A nanobody against a Eubacteriales DUF4325 domain-containing protein

The surface this nanobody covered on its target, a DUF4325 domain-containing protein from Eubacteriales, consisted mainly of a strand, the loop after it and the helices on either side. All structures and binding outcomes described here were predicted by computation, and none was measured.

Target sequence: MVKENNMIIRFCELGISLGTRDLGNKLREKIEESIENNDKVIFDLDNIEILSNSFADECFAKLLLKFDFDTIKKNTSFINGNNSNNTIILKAFKDRMKKINKES

Starting nanobody, numbered sequentially rather than by an antibody scheme: ELQLVESGGGLVQAGGSLTVSCAASGFTLSTYTMGWSRQAPGKERELVAAIFRNGFTNYADTVKGRFTISRDNAKNTLYLQMNSLKPEDTAMYYCAASRINNLFMLVDEYEYWGQGTQVTVSG

Structure prediction before any mutation:
């Protein structure tokens, strides 16, 4: 592409704790708008030591309330995360999918 | 020049085990995200395992608990240990490399590919 429509979120630049559901919810609203427009959202997790389970669910896994997982995988990318945070993110998606299936 | 050469494929009975390997040359394997993909006849390619630069591993649900990706940085070699093999695991297995550390295993993000090694599971 000559011109990028990708949204890059560099979490280390947010300057606040990533442990709150309120921040996660606000970011997710922006992410949902980008996915609806078929834009790619890149989550840069460089220099993030601690990503809480509640933030991962609120910001990322709750995308499953609007989009199927295949759409999320195609329109998002998680880069530069440490092993603990990568595990938290994958678990958040898995747990949310289980919850959605139970509530059907 | 970056090259990936797979070996170790063959015929194995269902329930058996097999290890395939991938020798890398022209680059340091640990500076890339490495993956194994497979393609069965009439099926799309799928990534089954990936190991990131920092050692984090991710697996497709269809192989989780049965397959193990690993690397030997001293030998610049990637491995896939396959246990409890099923006929559905029959496929050409390809080694792949990517500069992108995407947590999701997406085939289109892998830049370099080997020629493949055939694994056939009978029984």
């Amino acid at each position: 592409m000559v011109k990028e429509n990708n949204m890059i979120i560099r979490f280390c630049e947010l300057g606040i704790s990533l442990g709150t559901r309120d921040l996660g919810n606000k970011l997710r609203e922006k992410i949902e708008e980008s996915i609806e427009n078929n834009d790619k959202v890149i989550f840069d997790l460089d220099n993030i030591e601690i990503l809480s389970n509640s933030f991962a669910d609120e910001c990322f896994a709750k995308l499953l309330l609007k989009f199927d997982f295949d759409t999320i995988k195609k329109n998002t990318s998680f880069i530069n995360g440490n092993n603990s945070n990568n595990t938290i993110i994958l678990k958040a998606f898995k747990d949310r999918m289980k919850k959605i299936n139970k509530e059907s | 020049e970056l090259q990936l050469v797979e070996s170790g494929g063959g015929l194995v009975q269902a329930g058996g085990s097999l290890t395939v390997s991938c020798a890398a040359s022209g680059f340091t394997l640990s500076t890339y995200t490495m993956g194994w993909s497979r393609q069965a006849p009439g099926k799309e390619r799928e990534l089954v395992a990936a190991i990131f630069r920092n050692g984090f591993t991710n697996y497709a649900d269809t192989v989780k608990g049965r397959f193990t990706i690993s690397r030997d940085n001293a030998k610049n070699t990637l491995y896939l240990q396959m246990n409890s093999l099923k006929p559905e695991d029959t496929a050409m297995y390809y080694c792949a490399a990517s500069r992108i550390n995407n947590l999701f295993m997406l085939v289109d993000e892998y830049e370099y590919w080997g020629q493949g090694t055939q694994v056939t599971v009978s029984g």

In the starting model, CDR3 lay along the target strand. Binder N102 hydrogen-bonded to target S77 and the F78 backbone, L103 and F104 rested on largely hydrophobic target side chains, and E109 formed a salt bridge with target K40. From CDR2, N54 hydrogen-bonded to target N83, while F56 covered target N83, N86 and L90. Every mutation was made in the binder.

1. R53S, in CDR2, was favored by the calculation, and the variant became the current lead. Neither arginine nor serine kept a lasting contact with the target. The only new feature was binder framework K64 lying near target K94, a pairing of like charges, so the contacts did not explain the gain.

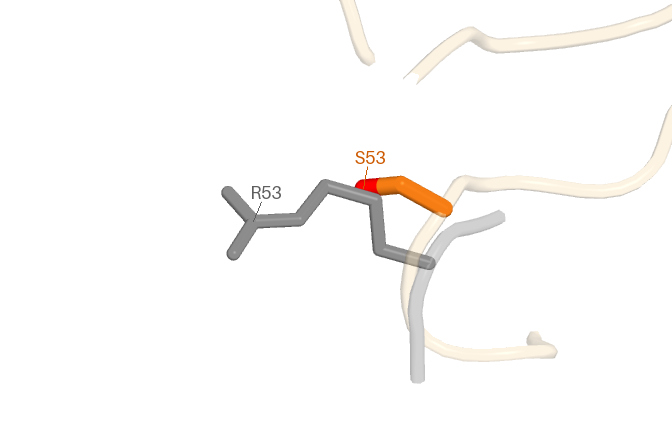
R53S, with the old side chain gray and the new one orange; target residues, blue in close-ups, are too distant to appear here. Only one of the repeated predictions is pictured each time, with dashes for its possible hydrogen bonds; some don't hold up in repeat predictions, and the text doesn't count them.

2. The CDR3 pair F104V and L106N was predicted to bind much more weakly than the current lead. F104 had nestled among target F69, K73, F78 and F93, and L106 had leaned on K73. The variant could not be placed reliably. Both mutations removed hydrophobic surface, and this trial could not divide the blame.

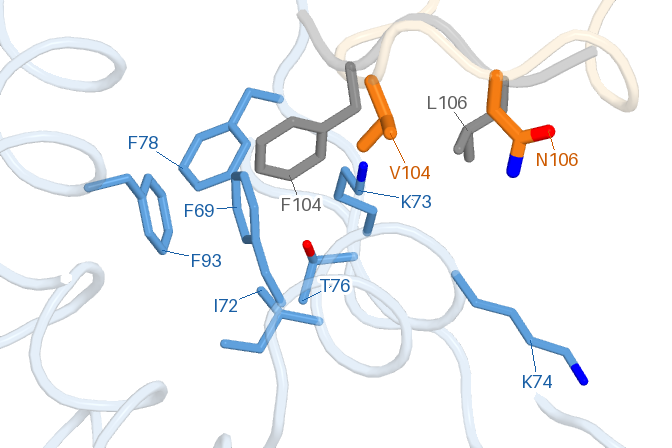
F104V and L106N, overlaid on the earlier pose, with target F69, K73, F78 and F93.

3. F104V alone was strongly disfavored, so the loss did not require L106N. Again no dependable binding mode emerged. Valine is hydrophobic but short, and it probably could not span the space that the phenyl ring had filled between target F69, F78 and F93.

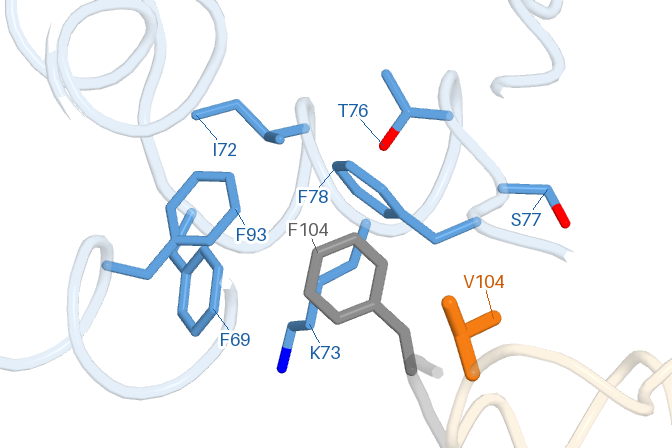
F104V, overlaid on the earlier pose, with target F69, K73, F78 and F93.

4. Together, I100Y and L103H in CDR3 were expected to hurt badly. I100 had only grazed target S77, whereas L103 had made a main-chain hydrogen bond with target F78 and packed against F78, N86, I89 and L90. The variant's position was uncertain. A polar imidazole may have suited that greasy patch poorly, though the tyrosine could also have contributed.

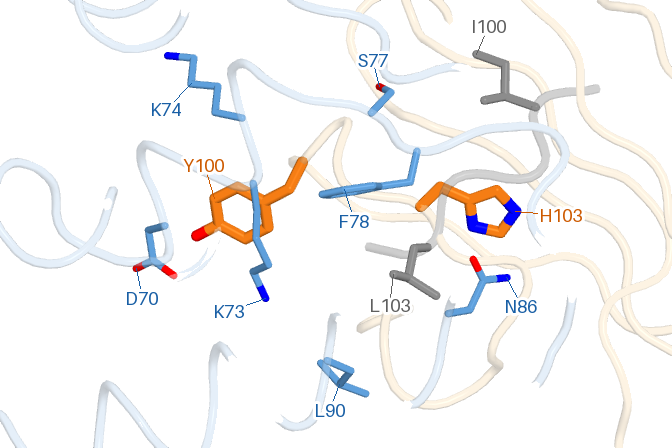
L103H and I100Y, with target K73, S77, F78, N86 and L90.

5. With N101D and L103I in CDR3, the nanobody was predicted to bind more tightly, and both mutations joined R53S in the current lead. Isoleucine kept leucine's backbone bond and packing partners, while aspartate, like asparagine, only brushed target F78 and I79. A subtler fit or the added negative charge may have helped, but the unchanged contacts singled out neither mutation.

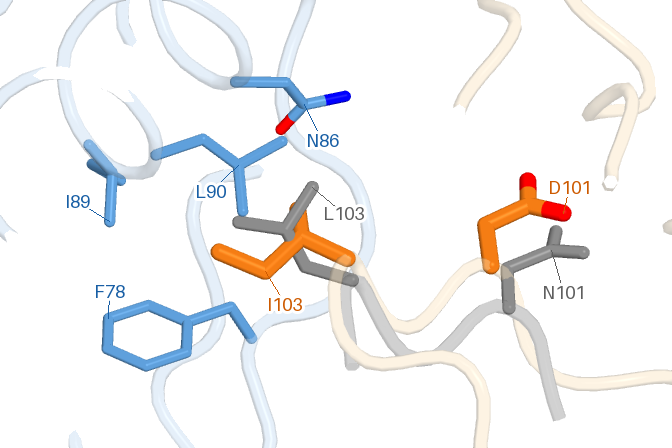
L103I and N101D, with target F78, N86, I89 and L90.

6. The calculation disfavored D101Y. Tyrosine gained a hydrogen bond to target N86, and binder F104 reached target L90, but the bonds from binder N102 to target S77 and from binder I103 to the target F78 backbone were lost. Accommodating the larger ring seemed to pull CDR3 out of line with the strand.

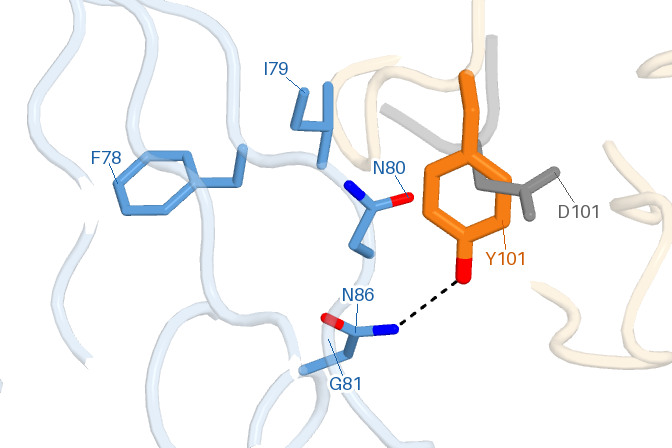
D101Y, with target F78, I79, N80, G81 and N86.

7. I103V left predicted binding about the same, and the current lead kept isoleucine. Valine preserved the backbone bond and the packing on target F78, N86 and L90, giving up only I89. That contact was apparently dispensable when a branched aliphatic side chain covered the rest.

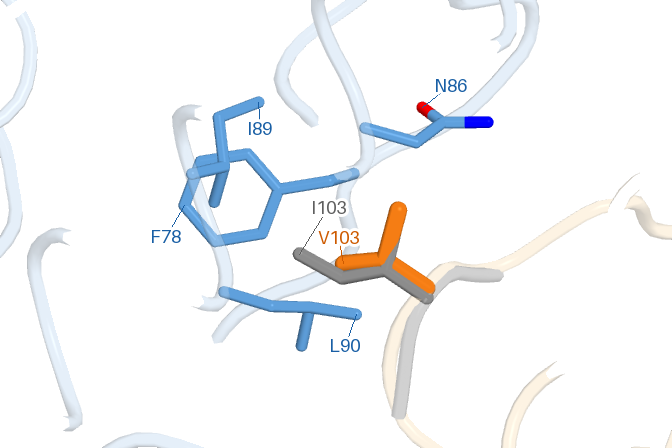
I103V, with target F78, N86, I89 and L90.

8. Far weaker binding was predicted for F104E. The ring's contacts with target F69, K73, F78 and F93 gave way to a complex too uncertain to interpret. Although K73 offered a positive charge nearby, burying a carboxylate among phenylalanines probably cost more than any ion pair could repay.

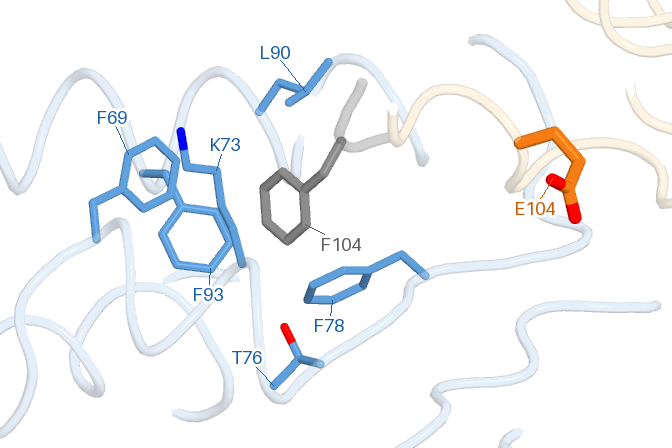
F104E, overlaid on the earlier pose, with target F69, K73, F78 and F93.

9. F56N in CDR2, combined with N102L in CDR3, was heavily disfavored by the calculation. One mutation removed the ring that had covered target N83, N86 and L90, and the other removed the amide at a position bonded to target S77 and F78. No convincing arrangement was found, and either loss could have been responsible.

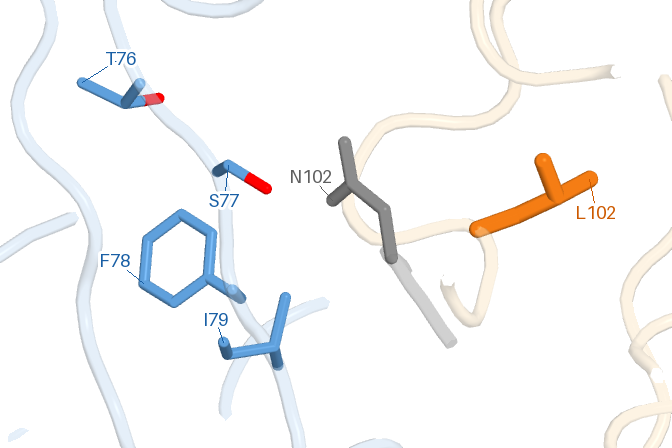
N102L, overlaid on the earlier pose, with target T76, S77, F78 and I79.

10. N102M was expected to hurt severely. Asparagine had packed against target S77 and hydrogen-bonded to it and to the F78 backbone, whereas the methionine variant had no well-defined placement. A thioether cannot replace an amide's donor and acceptor, which suggested that this stretch of strand needed a polar partner.

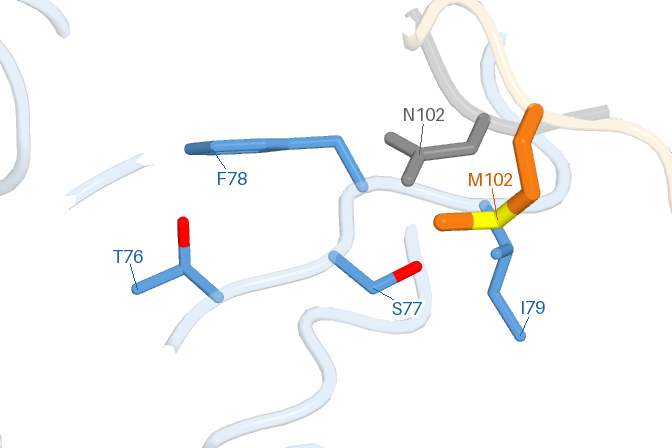
N102M, overlaid on the earlier pose, with target T76, S77, F78 and I79.

11. The F104I variant was predicted to bind much more weakly. Like the valine variant, it yielded no trustworthy complex. Hydrophobicity alone therefore seemed insufficient beside target F69, F78 and F93, where a branched chain would lack the reach and flat face of an aromatic ring.

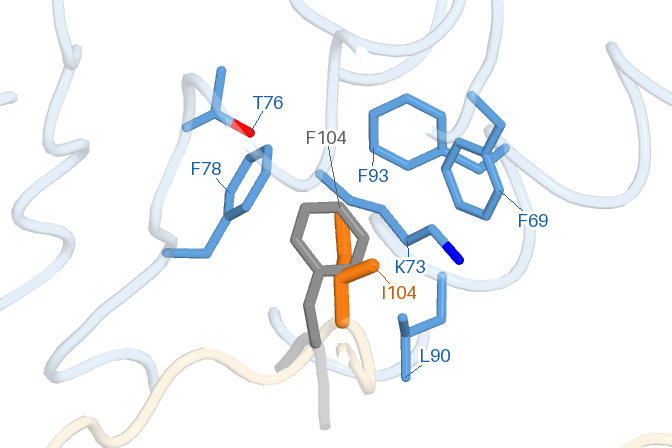
F104I, with target F69, K73, F78 and F93.

12. N54L and N58L, both in CDR2, were disfavored. N54 had hydrogen-bonded to target N83 and the G81 backbone, but leucine found no stable contact, and position 58 still only skimmed target L90. Binder N102 and I103 also lost their hydrogen bonds to the target strand. N54 may have helped hold the whole nanobody in position, though it was not changed alone.

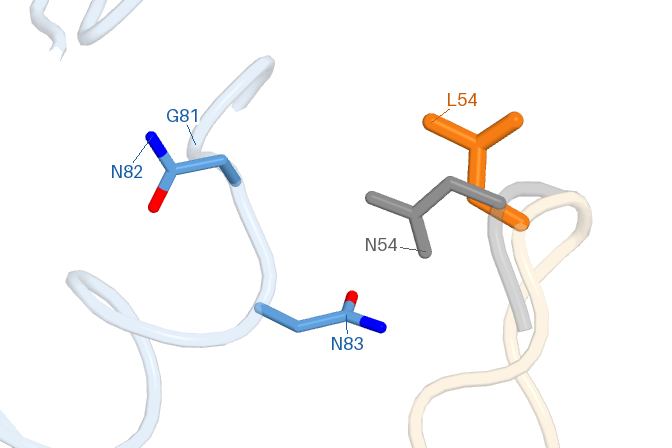
N54L, with target G81, N82 and N83.

13. The calculation strongly disfavored I103R. Isoleucine had sat against target F78, N86, I89 and L90 while pairing with the F78 backbone, and with arginine the binding mode became unclear. A long, charged side chain was presumably hard to bury where leucine, isoleucine and valine had all fitted.

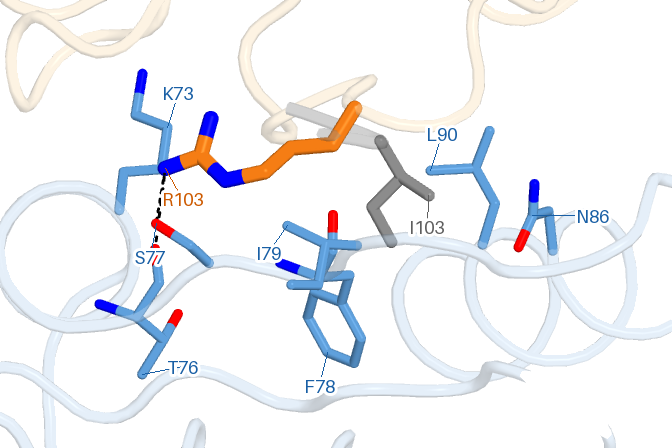
I103R, with target S77, F78, N86 and L90.

14. D101R was expected to hurt greatly. Arginine made a hydrogen bond to target N80 in place of aspartate's glancing contacts with F78 and I79, which did not account for so large a drop. Reversing the charge near a lysine-rich target may have mattered, and the tyrosine result suggested that bulk was also unwelcome here.

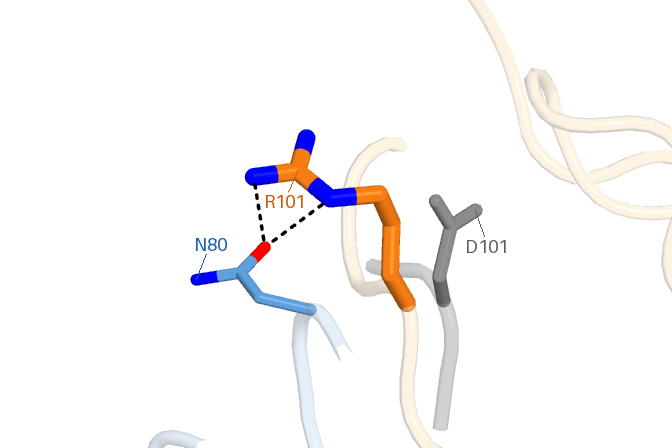
D101R, with target N80.

15. F52T in CDR2 with F104W in CDR3 made no appreciable difference to predicted binding, so the current lead stood. Tryptophan kept phenylalanine's partners, reached target L90 and hydrogen-bonded to target T76. Meanwhile, position 52 lost its light touch on target N86, and binder N54 lost its bond to target N83. Gains in one loop may have offset losses in the other.

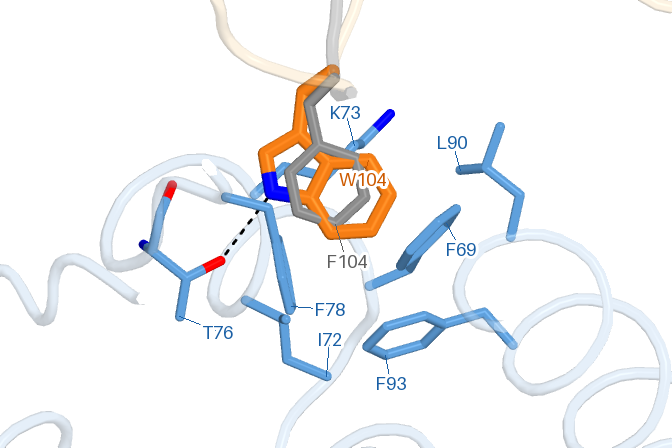
F104W, with target F69, K73, T76, F78, L90 and F93.

16. For F56R, in CDR2, the prediction was much weaker binding. Phenylalanine had lain across target N83, N86 and L90, but the arginine variant could not be positioned with any certainty. This helical face probably preferred a nonpolar ring, particularly over L90, a reading also consistent with the pair that included F56N.

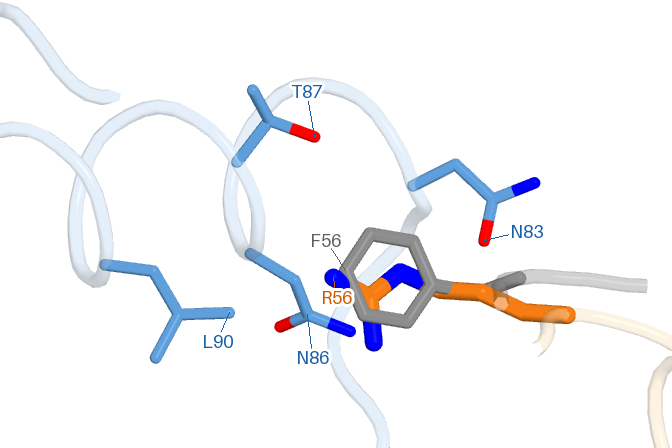
F56R, with target N83, N86, T87 and L90.

17. F104W on its own was predicted to bind more tightly and was taken into the current lead. The indole retained the packing on target F69, K73, F78 and F93, and the residue added hydrogen bonds to T76, including its backbone. Binder D101 also gained a bond to the target N80 backbone. Tryptophan likely helped by combining a broad aromatic face with a hydrogen-bond donor, and the comparison with trial 15 implied that F52T had cancelled this benefit.

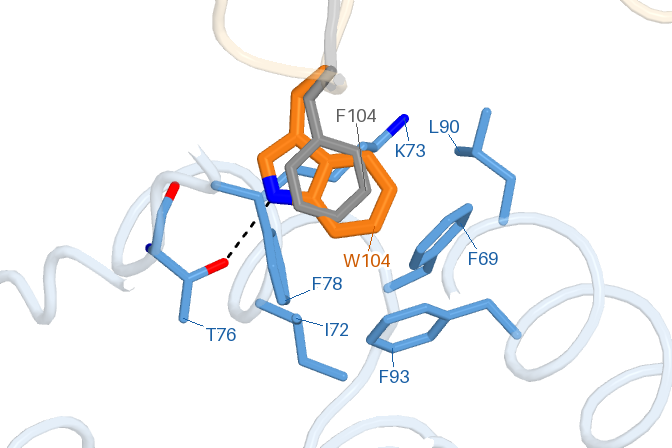
F104W, with target F69, K73, T76, F78 and F93.

The best design carried R53S, N101D, L103I and F104W. The calculation favored it by a wide margin over the starting nanobody, although confidence in its modelled interface was only moderate.

Final sequence: ELQLVESGGGLVQAGGSLTVSCAASGFTLSTYTMGWSRQAPGKERELVAAIFSNGFTNYADTVKGRFTISRDNAKNTLYLQMNSLKPEDTAMYYCAASRIDNIWMLVDEYEYWGQGTQVTVSG

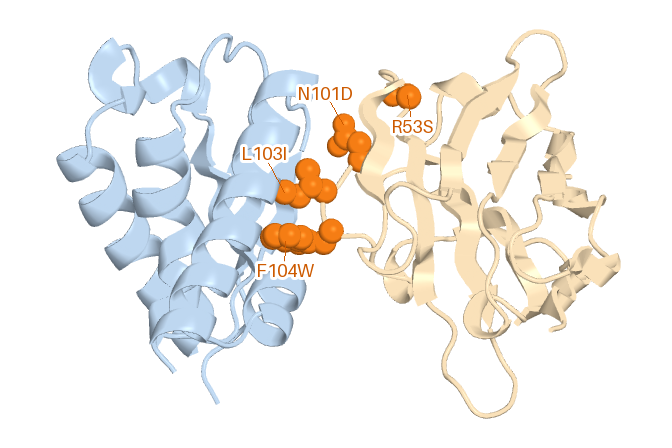
The final complex, with the target pale blue, the binder pale orange and the side chains that differ from the start as orange spheres.

Against this target, the predictions favored a CDR3 that hydrogen-bonded along the strand at S77 and F78 while covering the hydrophobic surface beside it. Binder positions 102 to 104 carried that arrangement, with asparagine at 102, a branched aliphatic residue at 103 and a large aromatic at 104, where tryptophan also engaged target T76. A small polar residue such as aspartate suited binder position 101. In CDR2, the models favored phenylalanine at 56 and, on less direct evidence, keeping F52 and N54. The salt bridge from binder E109 to target K40 persisted but was never tested. The predictions argued against charge at 103 or 104, arginine at 56, smaller aliphatic residues at 104, hydrophobic replacements at 102 and bulky side chains at 101, even when those offered a new hydrogen bond.